# Self-test: binder swaps against a LysR-type HTH domain protein

The target is an HTH lysR-type domain-containing protein from Bacteria.

Target sequence: MNPHARKIVRIGIPIGDHYAMGPGKADLLEAIAETGSISAAGRALGMSYRRAWLLVDEMNKCFREPLVQARLGGAKGGGAQVTELGMEALKRYRALQAQAWDAVRHALKEYGRLLAPADEFTPRRAEPLD

Starting binder, the first working design: SPEELIARALRLLRSRGFSEEELQSFYAEQMEKARVAFLSQPDDDDDDDDDGGGVSEERFEREERQYNELVEETFVEFASRVLERLQ

Computed backbone of the complex, before any changes:
């Protein structure tokens, strides 16, 4: 799937008043699968450490089985691993994004004709936060 | 040291016949306790994810230290109980 499509296609999978899966959770789940660590995944995505753990906790509660579990291994504690269900959930979510992208990509190009040219766009600069 | 204490407790459990699978179960239980404790703590800085550019490294490191301290405390307590009851 086109990397830009992941940024554009942001689908939420609802469960009650929450989202069981969404772009942030999918990105986090993928990063955990690649790094074996919630800490490394959170850093790679620029989210706070607590936010990363909250998203993991929410995913594990929203699905029938945990998507992320502790990994035993090192003398200094373990990392994290994505379960078989977690890999399946991620795979299906990415497939949904790809299907949605294919459905809308031409219409999105036409919508782009309403926008200023990218090389002339100068967004208002935000004040530094310190 | 906490690492030495935990290592001693693990060696004692193995010497008493606990399988590696049972040790994995104990480890997972302690990690779950630490996770619950971490997520139950008041958050000092819970409203700063609206900048779109990410979290400060200082906040990330502080939260990671808090989690690591809870994990250590949980495992030290577990190890102490093991050593008291099985030695």
């Amino acid at each position: 799937m086109n990397p830009h499509a992941r940024k554009i296609v942001r689908i939420g999978i609802p469960i009650g008043d929450h989202y069981a899966m969404g772009p942030g959770k999918a990105d986090l789940l993928e990063a955990i699968a690649e790094t074996g660590s919630i800490s490394a995944a959170g850093r790679a995505l620029g989210m706070s450490y607590r936010r990363a753990w909250l998203l993991v906790d929410e995913m594990n509660k929203c699905f029938r089985e945990p998507l992320v579990q502790a990994r035993l291994g090192g003398a200094k504690g373990g990392g994290a691993q994505v379960t078989e269900l977690g890999m399946e959930a991620l795979k299906r979510y990415r497939a949904l994004q790809a299907q949605a992208w294919d459905a809308v990509r031409h219409a999105l190009k036409e919508y782009g004709r309403l926008l200023a040219p990218a090389d002339e766009f100068t967004p208002r600069r935000a004040e530094p936060l310190d | 040291s906490p690492e030495e204490l935990i290592a001693r407790a693990l060696r004692l459990l193995r010497s008493r016949g606990f399988s590696e699978e049972e040790l994995q179960s104990f480890y997972a239980e302690q990690m779950e306790k630490a996770r619950v404790a971490f997520l139950s703590q008041p958050d000092d800085d819970d409203d700063d994810d609206d900048d779109g550019g990410g979290v400060s490294e200082e906040r990330f490191e502080r939260e990671e230290r808090q989690y690591n301290e809870l994990v250590e405390e949980t495992f030290v307590e577990f190890a102490s109980r093991v050593l008291e009851r099985l030695q």

Every structure and every verdict on binding below is computed; nothing here has been measured.

## Y27S, F38I, E63L

What happens when binder helix 2 takes Y27S and F38I while helix 3 takes E63L?

Result: The variant underperforms the working design in silico. Before the swaps, binder Y27 rests on target L72, binder F38 sits against target Y49, R50 and W53 with a backbone H-bond to R50, and the E63 side chain H-bonds to the backbone of target Y49 and R50. Afterwards the model cannot place the binder confidently. One likely factor is that leucine cannot replace E63's hydrogen bonds, but the three swaps are not separated.

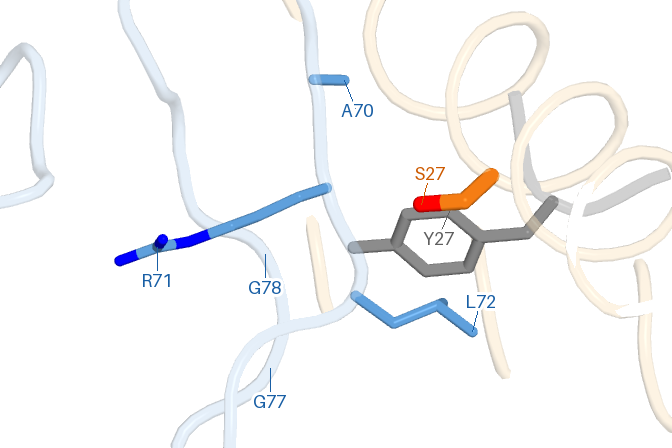
Close-up of Y27S, with the old side chain gray, the new one orange, and target A70, R71, L72, G77 and G78 in blue. The close-ups each come from a single predicted structure, whose polar contacts are dashed; the text goes by what most predictions agree on, which may be fewer bonds.

## E63Q

What if E63Q, in binder helix 3, is the only change to the working design?

Result: Predicted binding is weaker. E63 H-bonds to the backbone of target Y49 and R50 and lies against both residues; with Q63, no reliable placement emerges. Glutamine is similar in size and can still hydrogen-bond, so the missing negative charge near target R50 is a possible reason, though not a proven one.

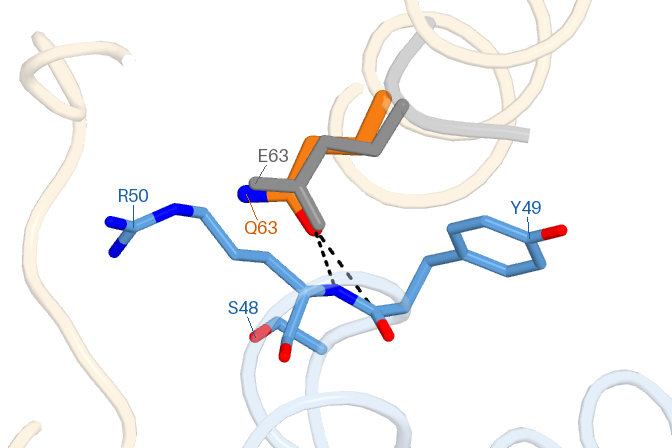
Close-up of E63Q, with target S48, Y49 and R50 drawn.

## E64A

One residue along helix 3, how does the binder fare with E64A?

Result: This swap is predicted to be deleterious. E64 H-bonds to target S39, forms a salt bridge with target R43 and touches target Y49. Alanine has neither the charge nor the polar group for the first two, which probably explains the loss of a confident pose.

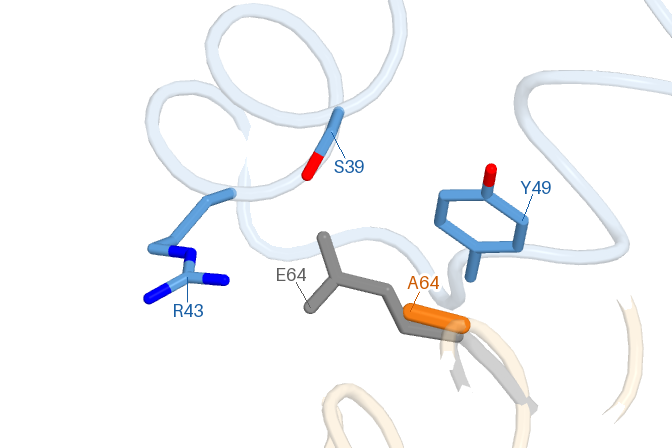
Close-up of E64A, with target S39, R43 and Y49 drawn.

## Q41G

Binder Q41 lies in the loop after helix 2. What does Q41G do?

Result: It is predicted to be neutral, so the working design stays as it is. Both Q41 and G41 only graze target R50. The pose shifts, and binder R35 loses its contact with target W53, yet predicted affinity hardly moves. The side chain at 41 seems to contribute little.

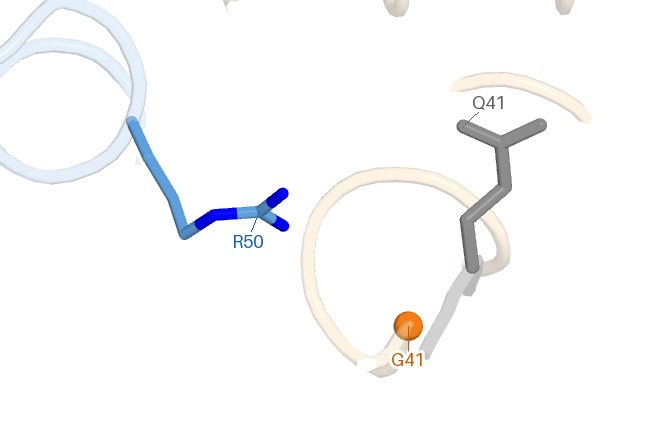
Close-up of Q41G, with target R50 drawn.

## Y27K, L39T, E63D

Can the binder accept Y27K and L39T in helix 2 together with E63D in helix 3?

Result: No, predicted affinity is lower. Y27 had covered target L72, L39 had covered target W53, L54 and D57, and E63 had held the target backbone at Y49 and R50. None of the replacements is placed with confidence. Threonine is smaller and more polar than leucine, a plausible handicap beside W53 and L54, but the blame cannot be divided among the three.

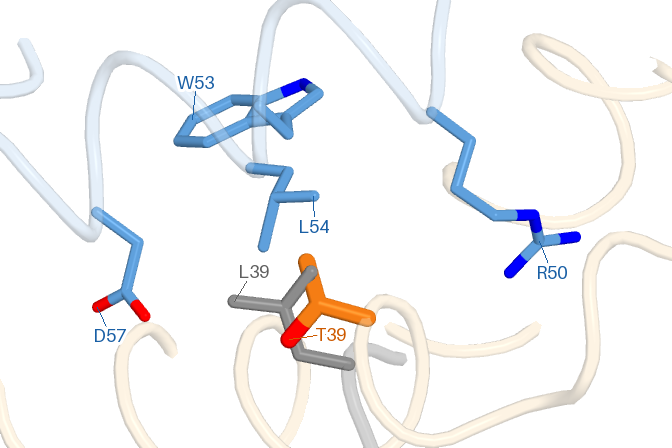
Close-up of L39T, with target R50, W53, L54 and D57 drawn.

## R35S, E57Q, F60A

This variant puts R35S in binder helix 2, and E57Q and F60A in helix 3. Does it beat the working design?

Result: It underperforms in silico. R35 had paired with target D57 and touched target W53; E57 had paired with target R43; F60 had spread over target S39, G42, R43, M47, S48 and Y49. The new interface is not modelled confidently. F60A removes a large hydrophobic surface, probably a cost, though the other two swaps may share it.

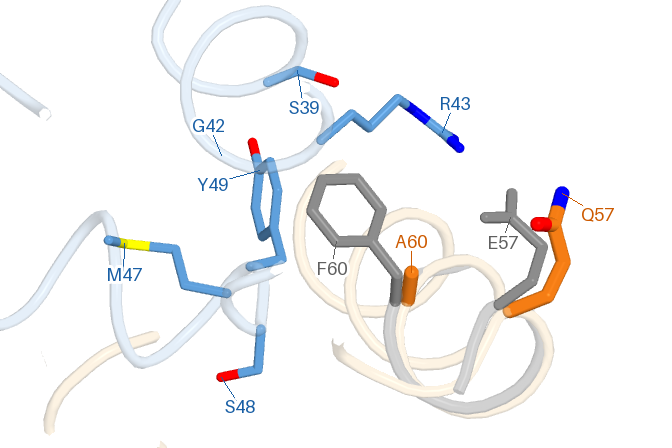
Close-up of F60A and E57Q, the variant laid onto the earlier design's pose, with target S39, G42, R43, M47, S48 and Y49 drawn.

## F38I, L39I, F60L

Suppose the hydrophobic positions stay hydrophobic: F38I and L39I in binder helix 2, F60L in helix 3. Is that enough?

Result: Predicted binding is weaker. F38 and L39 had met target R50 and W53, among others, while F60 had covered the patch from target S39 to Y49. Confidence in the pose is lost. Two aromatic rings are gone, which suggests that greasiness alone may not suffice, but this variant cannot say which swap matters.

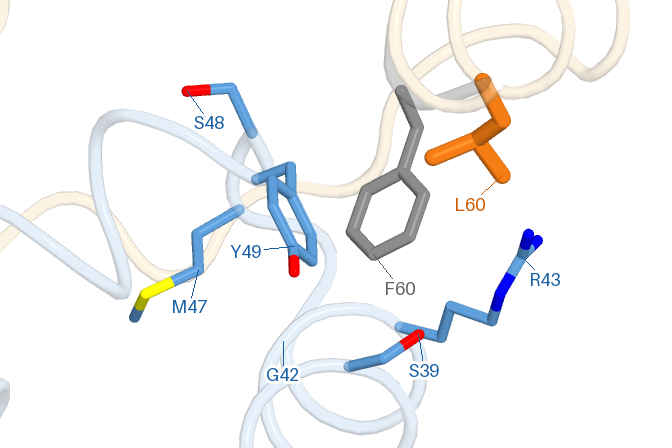
Close-up of F60L, the variant laid onto the earlier design's pose, with target S39, G42, R43, M47, S48 and Y49 drawn.

## F60L

Now F60L stands alone in the working design. What is its effect?

Result: It is predicted to be deleterious by itself. F60 touches target S39, G42, R43, M47, S48 and Y49, and the model finds no dependable arrangement with leucine there. Leucine is hydrophobic but smaller and without a ring, so this broad patch probably favors an aromatic side chain.

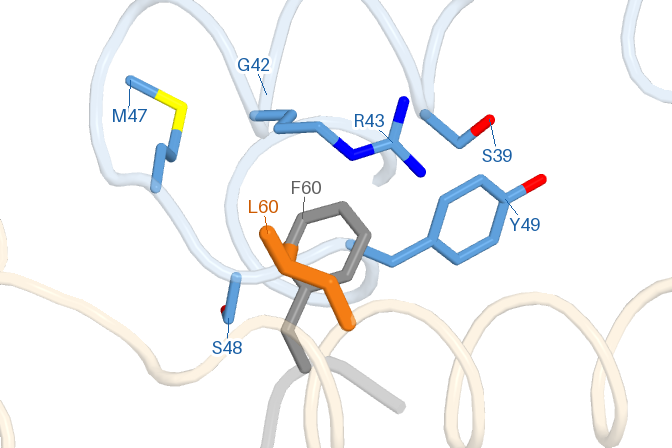
Close-up of F60L, with target S39, G42, R43, M47, S48 and Y49 drawn.

## F38Y, E61K, E63Y

How does the binder respond to F38Y in helix 2 with E61K and E63Y in helix 3?

Result: Predicted affinity is lower. F38 had lain on target Y49, R50 and W53, E61 had only brushed target R43, and E63 had H-bonded to the target backbone. The changed residues have no trustworthy pose. Lysine at 61 brings positive charge near target R43, a possible source of repulsion, but no swap can be singled out.

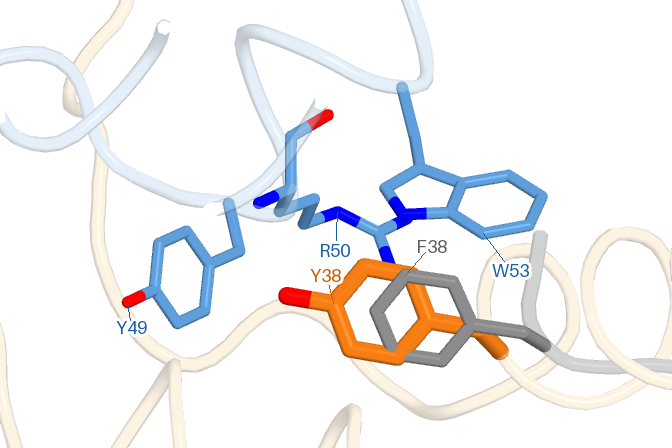
Close-up of F38Y, with target Y49, R50 and W53 drawn.

## F38Y, L39W, E63M

What if binder helix 2 takes F38Y and the bulkier L39W, with E63M in helix 3?

Result: The working design outperforms this variant in silico. The old contacts of F38 and L39 with target R50, W53, L54 and D57, and of E63 with the backbone of Y49 and R50, are no longer confidently modelled. Methionine cannot offer glutamate's charge or its hydrogen bonding, which may contribute.

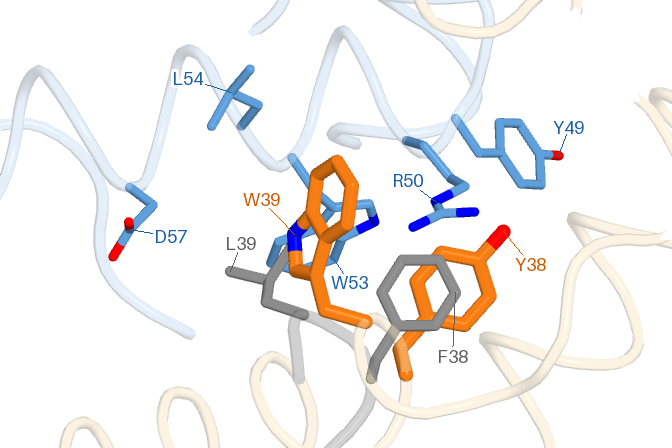
Close-up of L39W and F38Y, with target Y49, R50, W53, L54 and D57 drawn.

## R35A

R35A trims a long, charged side chain in binder helix 2 down to a methyl group. Does predicted binding suffer?

Result: Quite the reverse: predicted binding is far stronger, and R35A joins the working design. The salt bridge with target D57 disappears, while A35 still touches target W53. The pose shifts, and binder Q24 now H-bonds to the backbone of target A70 and L72 and contacts R71. These gains may outweigh the lost charge pair, although the contacts alone cannot prove it.

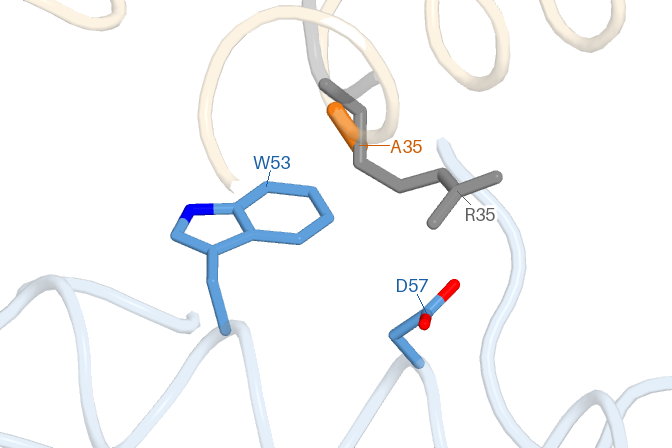
Close-up of R35A, with target W53 and D57 drawn.

## A28E, F38Y, E63M

With R35A in place, how do A28E and F38Y in helix 2 and E63M in helix 3 perform?

Result: Predicted affinity is far lower. A28 had just grazed target A70, F38 had covered target Y49, R50 and W53, and E63 had held the target backbone. No confident pose survives. A larger, charged residue beside target A70 may be unwelcome, but the swaps arrive together.

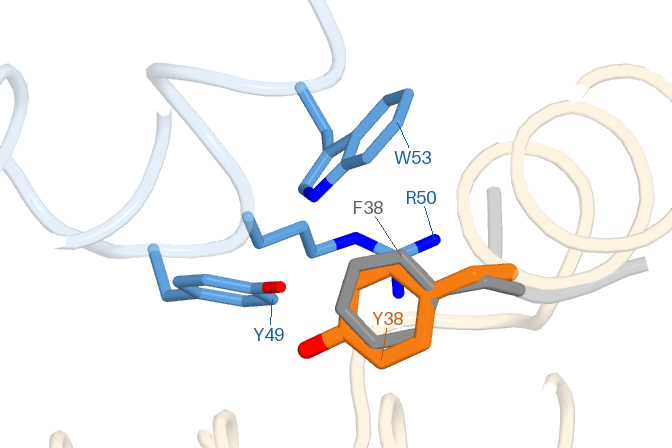
Close-up of F38Y, the variant laid onto the earlier design's pose, with target Y49, R50 and W53 drawn.

## Q24R, E61V, E63Q

What follows from Q24R in binder helix 2 with E61V and E63Q in helix 3?

Result: The variant is far worse in silico. Q63 keeps E63's contacts with target Y49 and R50, and V61 grazes target R43 as E61 did. The visible damage is elsewhere: R24 has no steady target contact, and binder Y27 lets go of target A70, R71 and L72. Repulsion between R24 and target R71 is a reasonable suspicion, not an isolated cause.

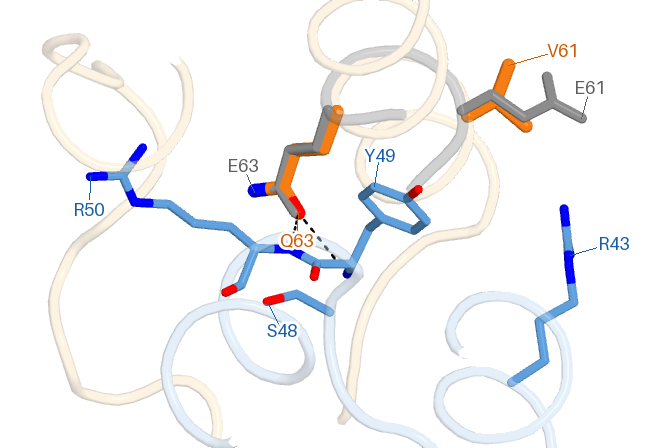
Close-up of E63Q and E61V, with target R43, S48, Y49 and R50 drawn.

## V36D, D46P, Y67F

Consider V36D in helix 2, D46P in the loop between helices 2 and 3, and Y67F in helix 3. Do they help the binder?

Result: Together they are predicted to be beneficial, and all three enter the working design. V36 had no steady contact; D36 forms a salt bridge with target K61, despite lying close to the like-charged D57. F67 keeps Y67's contacts with target Y49 and W53, P46 touches nothing steadily, and binder L39 gains contact with target R50. The new charge pair may help, but the credit remains shared.

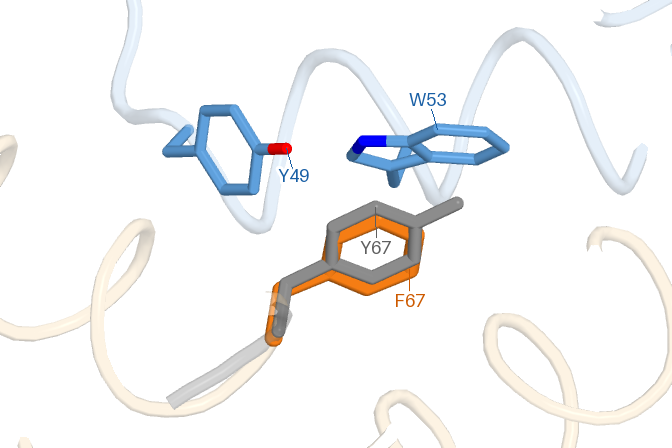
Close-up of Y67F, with target Y49 and W53 drawn.

## E63Q in the updated design

E63Q weakened predicted binding in the starting design. What does it do now, alone?

Result: This time it is predicted to be neutral, and E63 is kept. Q63 retains the H-bonds to the backbone of target Y49 and R50 and the contacts with both. The negative charge therefore seems dispensable in this context, even if it was not in the first.

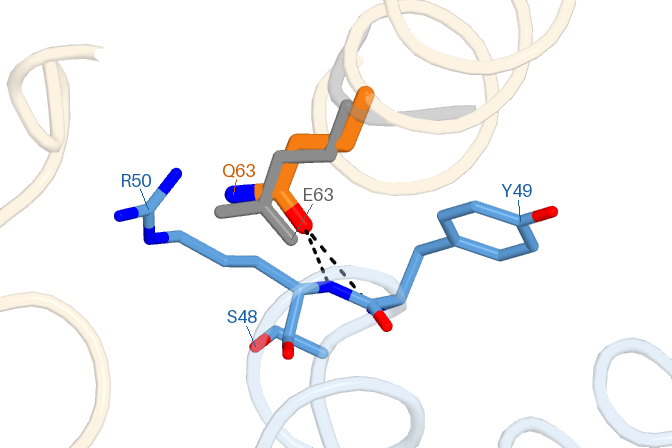
Close-up of E63Q, with target S48, Y49 and R50 drawn.

## Q24E, Y27A, E64K

Can Q24E and Y27A in binder helix 2 combine with E64K in helix 3?

Result: Predicted binding is weaker. There are gains: E24 pairs with target R71, binder E61 pairs with target R43, and binder F75 reaches target L72. But A27 loses Y27's contacts with target A70, R71 and L72, and K64, though still H-bonded to target S39, gives up the salt bridge with R43. Losing the tyrosine's large surface probably costs something; its share is unknown.

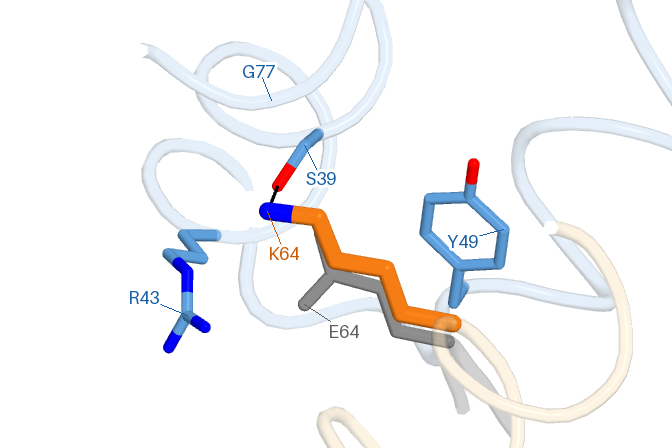
Close-up of E64K, with target S39, R43, Y49 and G77 drawn.

## E3P, M31V, S56P

What do E3P in binder helix 1, M31V in helix 2 and S56P in the loop before helix 3 do together?

Result: The trio outperforms the working design in silico and is carried forward. V31 touches target W53 and A70 just as M31 did, neither residue 3 nor residue 56 has a steady target contact, and binder F38 even loses its contact with target W53. The contacts do not explain the gain.

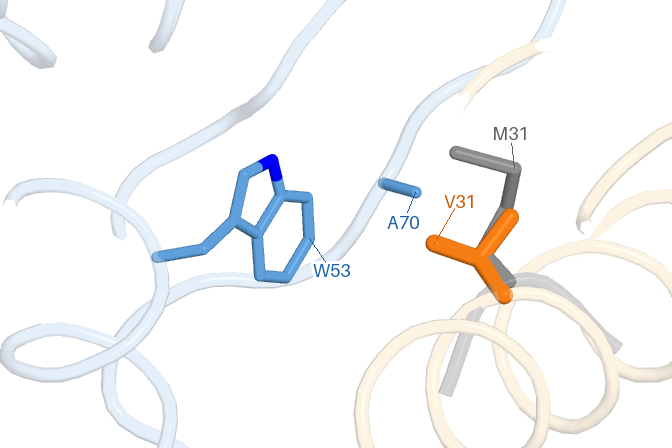
Close-up of M31V, with target W53 and A70 drawn.

## F38W

Would a larger aromatic side chain, F38W in binder helix 2, improve matters?

Result: Predicted affinity is about the same, so F38 stays. W38 keeps the contacts with target Y49 and R50 and the backbone H-bond to R50, and adds target W53. The extra contact brings no clear benefit, but the position evidently tolerates another large aromatic.

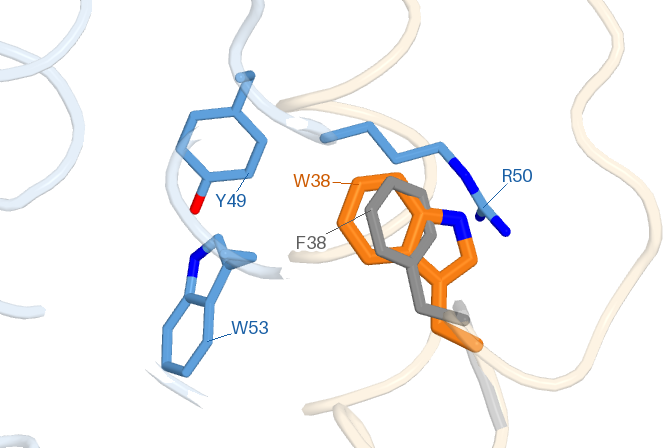
Close-up of F38W, with target Y49, R50 and W53 drawn.

## F38Q, L39I, D43N

Finally, what of F38Q and L39I in helix 2 with D43N in the following loop?

Result: The combination is strongly deleterious by prediction. F38 and L39 had both engaged target R50, L39 also reaching W53, L54 and D57, and D43 had rested on R50. The replacements have no credible pose. Glutamine's polar chain is a poor stand-in for an aromatic ring, a likely but unisolated contributor.

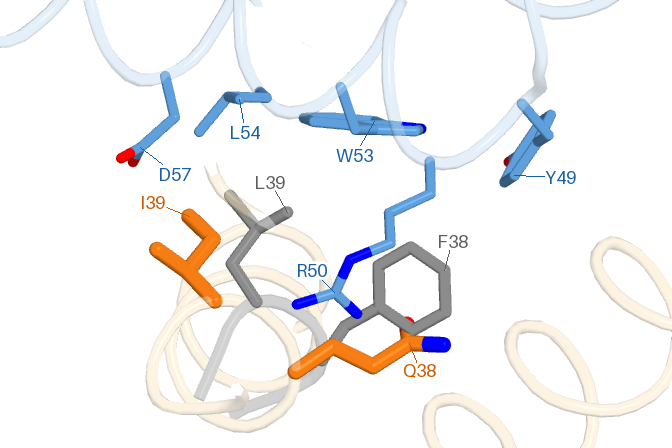
Close-up of L39I and F38Q, the variant laid onto the earlier design's pose, with target Y49, R50, W53, L54 and D57 drawn.

## The final design

The best design carries E3P, M31V, R35A, V36D, D46P, S56P and Y67F, and its predicted binding is far stronger than the starting binder's.

Final design: SPPELIARALRLLRSRGFSEEELQSFYAEQVEKAADAFLSQPDDDPDDDDDGGGVPEERFEREERQFNELVEETFVEFASRVLERLQ

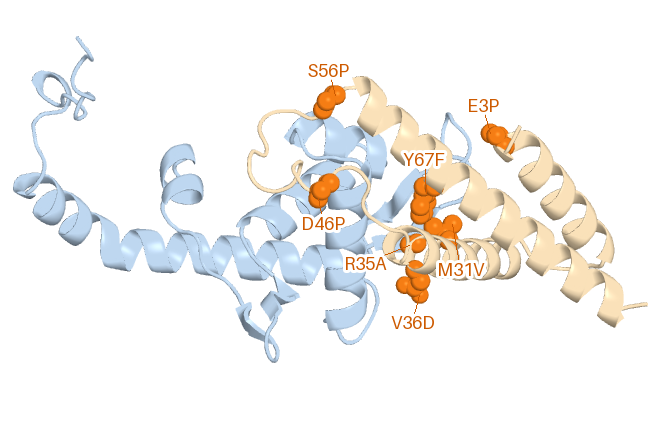
The whole final complex, with the target pale blue, the binder pale orange, and the side chains that differ from the start shown as orange spheres.

## What this target wants from a binder

The predictions favor a hydrophobic core flanked by acidic and hydrogen-bonding groups. The clearest lesson is binder position 60, which favors phenylalanine over leucine on the patch from target S39 to Y49. Position 38 accepts phenylalanine or tryptophan; isoleucine, tyrosine and glutamine appear only in losing combinations, so their individual effects are open. The same doubt covers L39 and Y27, whose replacements all fail in company, but keeping leucine against target W53 and L54 and tyrosine near target L72 is the safer choice.

Position 64 favors glutamate, which serves both target S39 and R43. Position 63 needs a side chain that can H-bond to the target backbone at Y49 and R50: glutamate works throughout, glutamine only in the improved design. Acidic residues at 57 and 43 suit target R43 and R50, though neither was tested alone.

At position 35, alanine is strongly favored over arginine, a reminder that removing a salt bridge can improve a predicted interface. Q24 then becomes useful beside target A70, R71 and L72. Aspartate at 36 can pair with target K61, but its benefit is not separated from that of its companions.

What to avoid, on these predictions, is shrinking F60 or stripping E64 of its polar group. Added positive charge near target R43 or R71 also looks risky, though it was only ever tried alongside other swaps.